The patch of the target that this binder covers is mostly greasy, with polar and acidic residues around and between the greasy ones. The target is ArsD, the arsenical resistance operon trans-acting repressor from Eubacterium, and the chain used here may be just one domain of it.

Target sequence: MKHKNQITIFAPIGAVKETPEALQIAVTIHALKGAGVNIRLVNFTDSPQDYSENIAVEEVLLRDGPDVFPLTIVDGEVFQKKEYPHYGELLAWSAGVPQVL

On that chain, I13, F44, T45 and P66 sat in loops, while P48, Q49, Y51, S52, E53, E58, L61 and L62 sat in helices. The acids to remember are E53 and E58.

The binder was a nanobody, numbered here straight along its chain rather than by an antibody scheme.

Starting binder sequence: QVQLQESGGGLVQAGGSLKLSCTASGLSSRIKVMGWFRQIARKKREFVASIKTSDGSTNYLDSVKGRFIISRDDAKNTLYLQMNSLKPEDTAVYYCAAGVFGILVDYAFLYLYWGQGTQVTVSS

Backbone model:
């Protein structure tokens, strides 16, 4: 299995769904899903429990304050804060390539 | 569906008092905090006070500490803000809010549900 790791991208709280950034990441996610990557994007209004019940989200908010979004979590670990990852980063992380924060 | 409705706003002279109420319906166990925010026209909503649903612990904006008291009546699903020693700078629209996070309670963007607001005007 080339793409075992589960990636969740947490959109900024309060972000509107139709911003250029939101559309860009949606295109990237669509391409990655076509490549077999286990990836999803969540939005606070649609799925507040995905944010509030995630221990890693709570820990990063406590540690770093509120300015951590967009937030990328790979198998329960924070891989990126404040920026959406690029296609190549997400592909590598889905295959278990270590990242440096 | 969580619904919040504020009441108790009005016009008061400086040094006076008001008690705001917020009736809530549809609250679930996912609600971890309730709070009051205020907004002066064209400015961001400012945190005023919060109370956690788990243990009743409170947090206050520094400029209102000792003057404002947040409280809950769980049996009535009602949140209160007792406002004493009011100053003209307390003039604002006051909003009731409920959030699903029990941390960073002074950050408005973490509150999911909001009332429509009630005007408080403090004359000098």
């Amino acid at each position: 299995m080339k793409h075992k790791n589960q990636i969740t991208i947490f959109a900024p709280i309060g972000a509107v769904k139709e911003t250029p950034e939101a559309l860009q990441i949606a295109v990237t996610i669509h391409a990655l899903k076509g490549a077999g990557v286990n990836i999803r994007l969540v939005n606070f209004t649609d799925s507040p429990q995905d944010y509030s019940e995630n221990i890693a989200v709570e820990e990063v908010l406590l540690r770093d304050g509120p300015d951590v979004f967009p937030l990328t979590i790979v198998d329960g670990e924070v891989f990126q804060k404040k920026e959406y990852p690029h296609y190549g980063e997400l592909l590598a992380w889905s295959a278990g390539v270590p990242q440096v924060l | 569906q969580v619904q919040l409705q504020e009441s108790g706003g009005g016009l008061v002279q400086a040094g006076g008092s008001l008690k705001l109420s917020c009736t809530a319906s549809g609250l679930s166990s996912r609600i971890k905090v309730m709070g009051w925010f205020r907004q002066i026209a064209r400015k961001k909503r400012e945190f005023v006070a919060s109370i956690k649903t788990s243990d009743g612990s409170t947090n206050y904006l520094d400029s209102v500490k000792g003057r404002f008291i947040i409280s809950r009546d769980d049996a009535k699903n009602t949140l209160y803000l007792q406002m004493n020693s009011l100053k003209p700078e307390d003039t604002a629209v006051y909003y009731c809010a409920a959030g699903v996070f029990g941390i960073l309670v002074d950050y408005a963007f973490l509150y999911l549900y909001w009332g429509q607001g009630t005007q408080v005007t403090v004359s000098s």

Nearly all of its contacts came from the long third loop, CDR3. V100 and F101 met F44 and S52, with F101 also reaching Y51 and L61. I103 lay against E58, L61 and L62, and L104 against L61 and P66. Y107 and F109 shared P66, F109 also touching I13, and L112 covered F44 and P48.

Every structure and every change in binding described here was computed, and none has been checked by experiment. Each variant was compared with the parent sequence, meaning the best design up to that point.

## Variant 1: F101E

The first swap put a glutamate in place of the phenylalanine at CDR3 position 101. Bearing F101E, the binder was predicted to bind the target far less strongly, so the parent sequence stayed as it was. F101 had rested on F44, Y51, S52 and L61 of the target. For E101 the modelling gave no placement that could be trusted, so its new contacts are unknown. A likely reason is that a negative charge is costly among largely nonpolar neighbors.

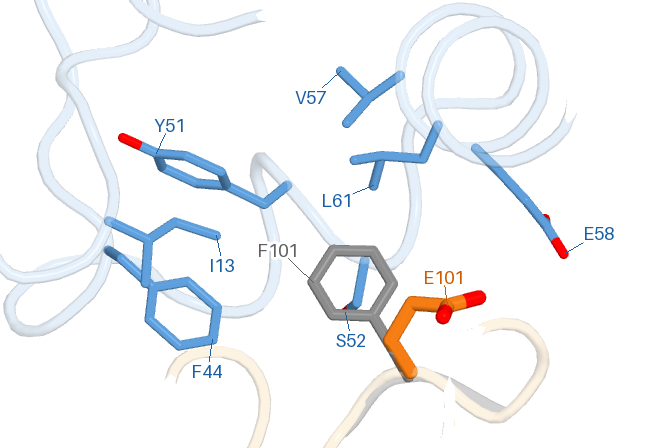
F101E, with the old side chain in gray, the new one in orange and target residues including F44, Y51, S52 and L61 in blue. Each close-up shows one of several predicted models, with close polar atoms joined by dashes; the text goes by what most predictions agree on, which may be fewer bonds.

## Variant 2: L104W

Next came a leucine further along CDR3, swapped for the much larger tryptophan. According to the prediction, the L104W variant bound the target worse than the parent sequence, and the swap was dropped. L104 had been in contact with L61 and P66. No reliable position emerged for W104, so we can't say which contacts survived. Tryptophan is nonpolar enough for this surface, so size is the likelier problem: the space that held a leucine may not hold a double ring.

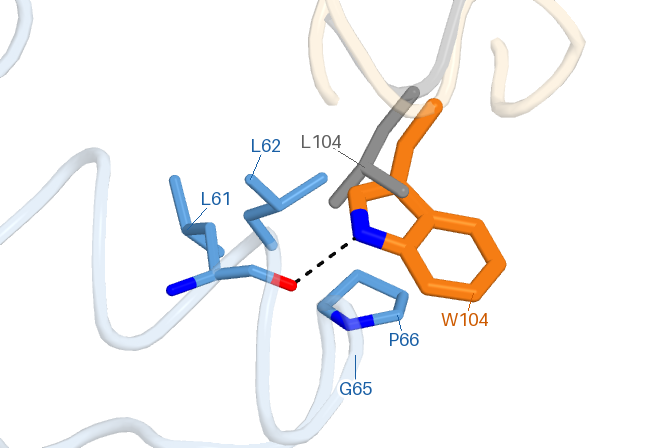
L104W beside target residues L61, L62, G65 and P66.

## Variant 3: D106G

This swap replaced an aspartate in CDR3 with glycine, removing both the side chain and its charge. On this prediction, D106G made binding weaker, and the parent sequence was kept. D106 had no lasting contact with the target to lose, and the model of G106 was too uncertain to read. The contacts therefore don't explain the result. One possibility is that glycine, the most flexible residue, left the loop less well held in its binding shape.

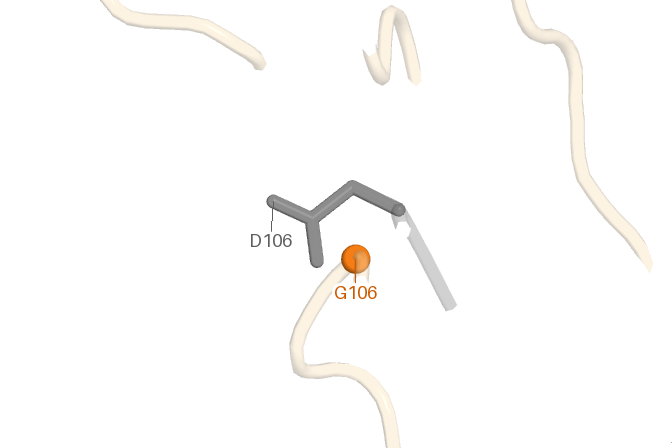
D106G in CDR3, where no target residue lies close enough to be drawn.

## Variant 4: F101Y

We returned to position 101 with a much gentler swap: tyrosine keeps the aromatic ring of phenylalanine and adds one hydroxyl. Carrying F101Y, the binder was expected to attach to the target far less firmly, and the parent sequence stood. The phenylalanine still had F44, Y51, S52 and L61 around it, whereas Y101 had no dependable modelled position. The extra hydroxyl is polar, and it may have been poorly accommodated where the plain ring had been.

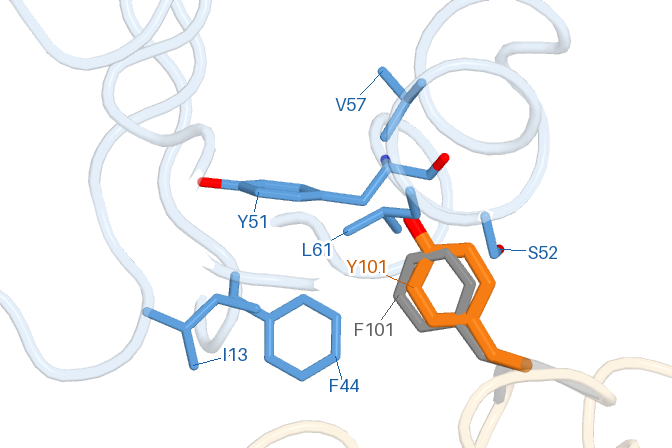
F101Y beside target residues F44, Y51, S52, V57 and L61.

## Variant 5: F109M

Near the far end of CDR3, the phenylalanine at 109 was swapped for methionine. It was F109M that was being evaluated, and the resulting binder was predicted to be tighter than the parent sequence, so M109 was carried forward. F109 had touched I13 and P66; M109 kept P66 but let go of I13. Elsewhere, the binder's L104 picked up G65. That is a modest exchange and doesn't clearly account for the gain. Methionine is still nonpolar but more flexible than a rigid ring, which may have helped it settle against P66.

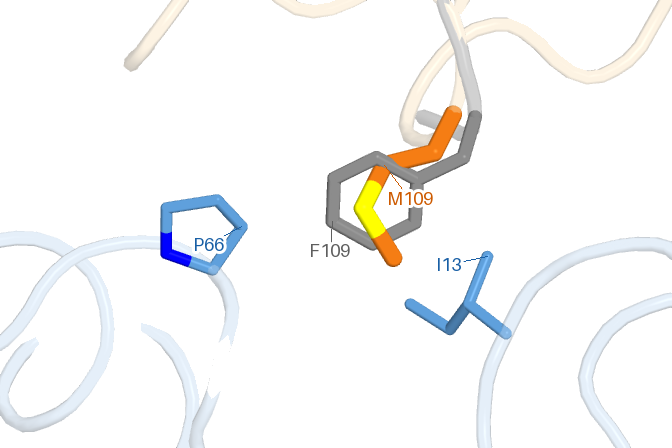
F109M beside target residues I13 and P66.

## Variant 6: L110D

One residue along, the leucine at 110 was swapped for aspartate, in a parent sequence that now carried M109. Bearing L110D, the binder was predicted to bind the target far less strongly, and the swap was not kept. L110 had only grazed I13 and F44, and D110 could not be placed with any confidence. Light as the old contact was, it was with two nonpolar residues, and a charge near them would probably be unwelcome.

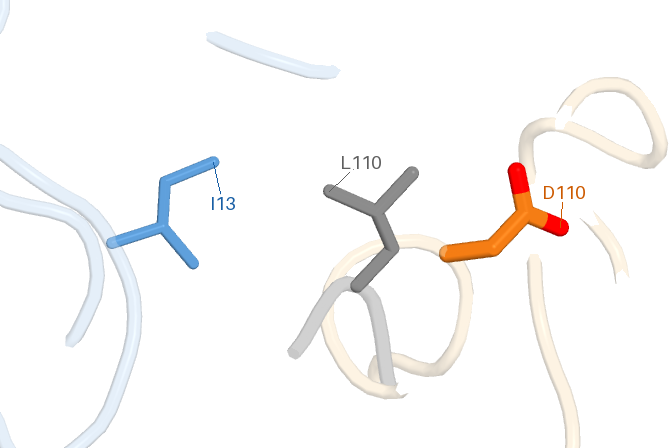
L110D beside target residue I13.

## Variant 7: F101D

Position 101 came up again, this time with aspartate, which has the same charge as glutamate on a shorter side chain. According to the prediction, the F101D variant bound the target far worse than the parent sequence, which went on unchanged. In that parent, F101 touched V57 as well as F44, Y51, S52 and L61. D101 had no trustworthy modelled position. As with glutamate, the simplest inference is that a negative charge was a poor replacement for a greasy ring here.

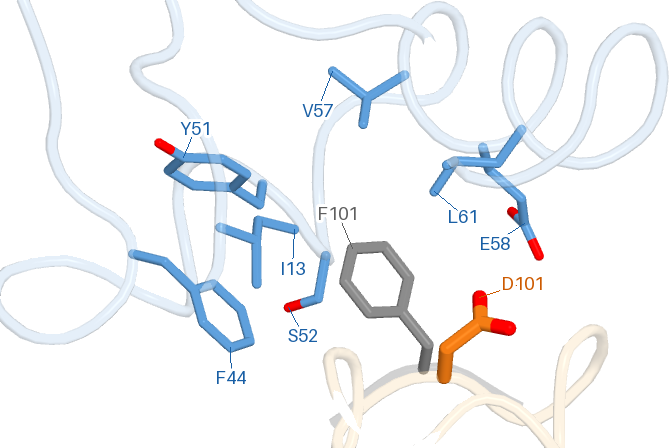
F101D beside target residues including F44, Y51, S52, V57 and L61.

## Variant 8: V100H

Just before that phenylalanine, the valine at 100 was swapped for histidine, which is larger, aromatic and more polar. On this prediction, V100H made binding stronger, and H100 joined the parent sequence. V100 had sat against F44 and S52. H100 gave up both and moved onto P48. A flat aromatic ring often sits well against proline, which may be part of the reason, although the number of neighbors did not grow.

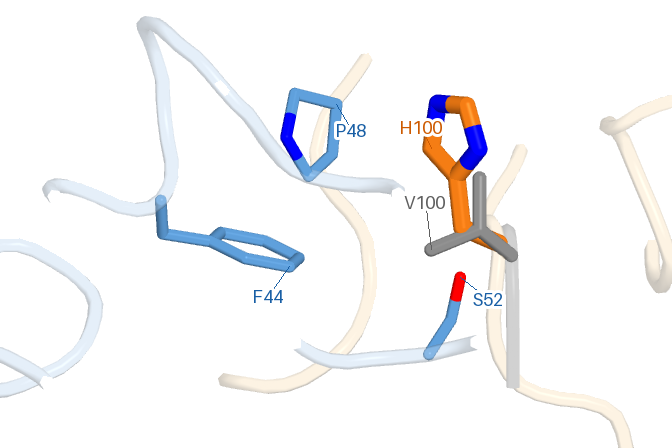
V100H beside target residues F44, P48 and S52.

## Variant 9: L112R

At the end of the CDR3 contact region, the leucine at 112 was swapped for arginine, which is long and positively charged. Carrying L112R, the binder was expected to attach to the target more firmly, and R112 was carried forward. Leucine had rested on F44, T45 and P48. Arginine kept all three, and its side chain added a hydrogen bond to the backbone of T45. That bond is the likeliest source of the gain. Around it, M109 regained I13, while I103 lost L61 and L104 lost G65.

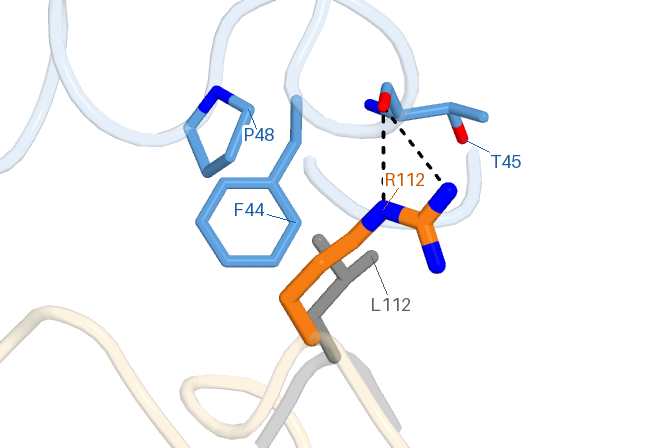
L112R beside target residues F44, T45 and P48.

## Variant 10: L104T

Position 104 returned with threonine, smaller and more polar than leucine. It was L104T that was being evaluated, and the resulting binder was predicted to be looser than the parent sequence, so leucine stayed. L104 had been lying on L61; T104 shifted to L62. Several neighbors gained a contact: F101 with V57, Y107 with G65 and L110 with L61. Those additions evidently did not make up for the swap. Threonine offers less nonpolar surface to a leucine-rich part of the target, which may be why.

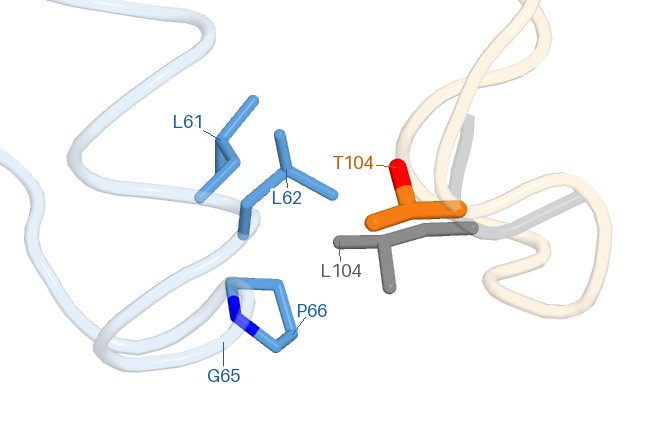
L104T beside target residues L61, L62, G65 and P66.

## Variant 11: R30S

Now we moved out of CDR3 to CDR1, where the arginine at 30 was swapped for serine. Bearing R30S, the binder was predicted to bind the target with about the same strength, and the parent sequence was left alone. R30 had lain against Q49 and formed a salt bridge with E53. S30 lost the salt bridge but stayed on Q49 and formed a hydrogen bond with it, and H100 also reached Q49. These new contacts may have offset the lost charge pairing.

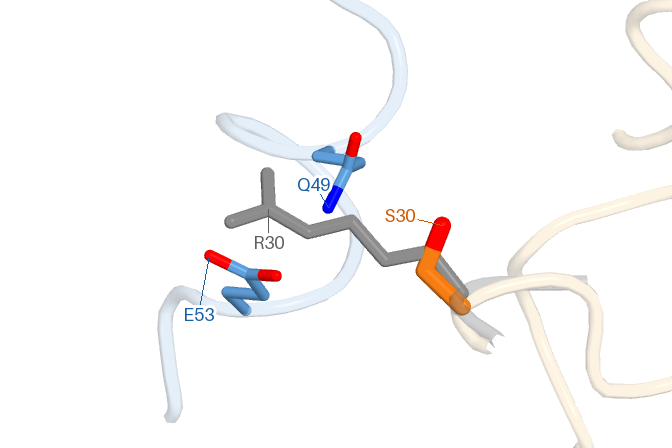
R30S beside target residues Q49 and E53.

## Variant 12: T53L

In CDR2, the threonine at 53 was swapped for leucine, trading a small polar side chain for a greasy one. According to the prediction, the T53L variant bound the target about as well as the parent sequence, and the swap was not adopted. Neither T53 nor L53 made a lasting contact with the target. With nothing gained or lost at the interface, a flat result is what one would expect.

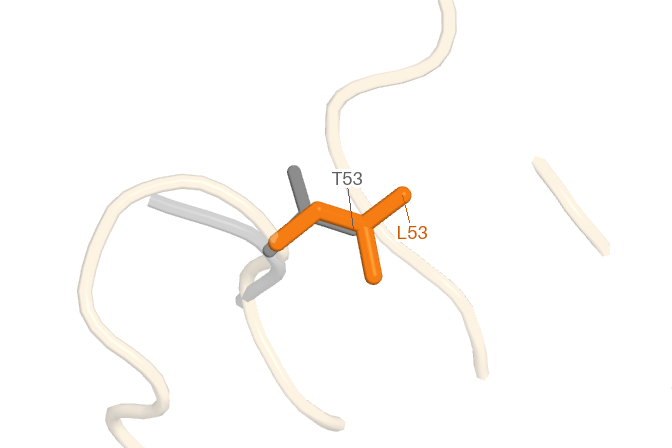
T53L in CDR2, where no target residue lies close enough to be drawn.

## Variant 13: R30G

Back at position 30, glycine replaced the arginine, leaving no side chain at all. On this prediction, R30G made binding little different, and arginine remained. The salt bridge with E53 was gone, and G30 only brushed Q49, though H100 again reached that residue. Serine could have been compensating with its hydrogen bond, but glycine could not. Taken together, the two swaps suggest that the arginine's salt bridge was adding little, perhaps because pairing charges means stripping water from both.

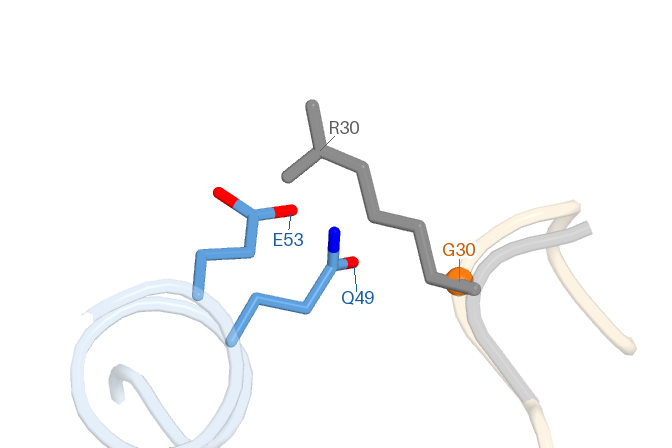
R30G beside target residues Q49 and E53.

## Variant 14: R112V

The arginine at 112 was then swapped for valine, short and nonpolar. Carrying R112V, the binder was expected to attach to the target far less firmly, and arginine was retained. V112 still touched F44 and P48, but it lost T45 along with the hydrogen bond to that residue's backbone. This fits the earlier inference that arginine's polar reach toward T45 mattered, beyond the greasy contact a valine can also make.

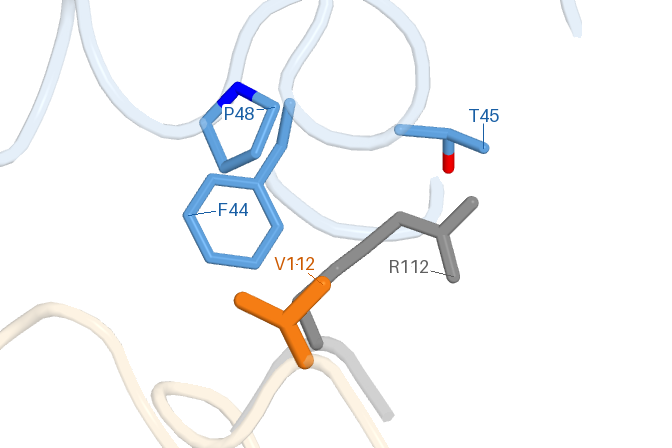
R112V beside target residues F44, T45 and P48.

## Variant 15: H100F

At position 100, histidine was swapped for phenylalanine, another ring but a fully nonpolar one. It was H100F that was being evaluated, and the resulting binder was predicted to be about as tight as the parent sequence, which kept its histidine. F100 held on to P48 and added Q49, while F101 gained V57. The extra contacts brought no clear benefit. Since both residues are aromatic and both met P48, the ring may matter more here than histidine's polarity.

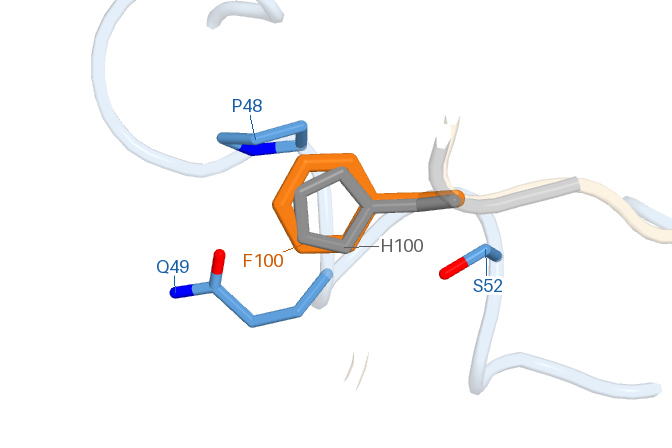
H100F beside target residues P48, Q49 and S52.

## Variant 16: L104F

The last swap put phenylalanine at position 104. Bearing L104F, the binder was predicted to bind the target far less strongly, so leucine stayed in place. F104 still lay against L61, just as L104 had, so the listed contacts don't explain the size of the drop. Phenylalanine is nonpolar but bulkier and more rigid, and, as with tryptophan, the likely trouble is fitting a ring where a leucine had been.

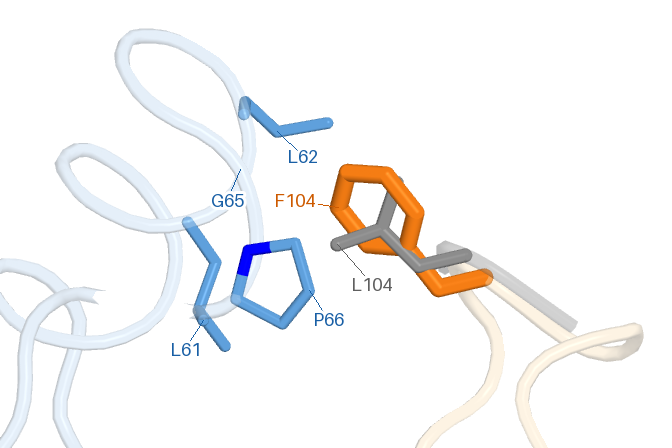
L104F beside target residues L61, L62, G65 and P66.

## Where the design ended up

The best design carried V100H + F109M + L112R, and its binding was predicted to be far better than that of the starting binder. The model of its interface deserves only moderate confidence.

Final binder sequence: QVQLQESGGGLVQAGGSLKLSCTASGLSSRIKVMGWFRQIARKKREFVASIKTSDGSTNYLDSVKGRFIISRDDAKNTLYLQMNSLKPEDTAVYYCAAGHFGILVDYAMLYRYWGQGTQVTVSS

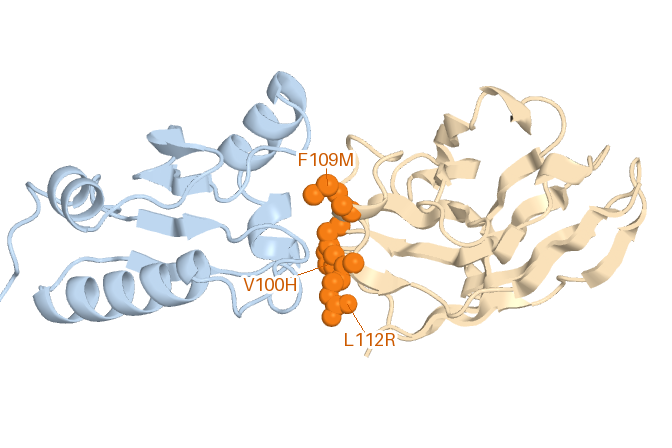
The whole final complex, with the target in pale blue, the binder in pale orange and the side chains that differ from the start as orange spheres.

## What this target wants from a binder

The predictions favor a CDR3 that is mostly nonpolar, with one well-placed polar reach. Position 101 should stay phenylalanine, facing Y51, S52 and L61: both acids, and even tyrosine, were predicted to be far worse. Position 104 calls for leucine against L61, since threonine and both larger aromatics all lost ground. Position 109 favored methionine over phenylalanine near I13 and P66, though the contacts only partly say why.

Position 100 suits an aromatic ring against P48, with histidine and phenylalanine about equal. Position 112 wants arginine, which touches F44, T45 and P48 and hydrogen-bonds to the backbone of T45; leucine and valine both did less well.

I103 and Y107 also touch the target, on E58 and L62 and on P66, but neither was varied. Position 30 tolerated serine and glycine, so its salt bridge with E53 looks dispensable, and leucine at 53 changed little.

What to avoid, on these predictions, is an acid at 101 or 110, a bulky ring at 104, and glycine at 106, even though D106 itself doesn't touch the target.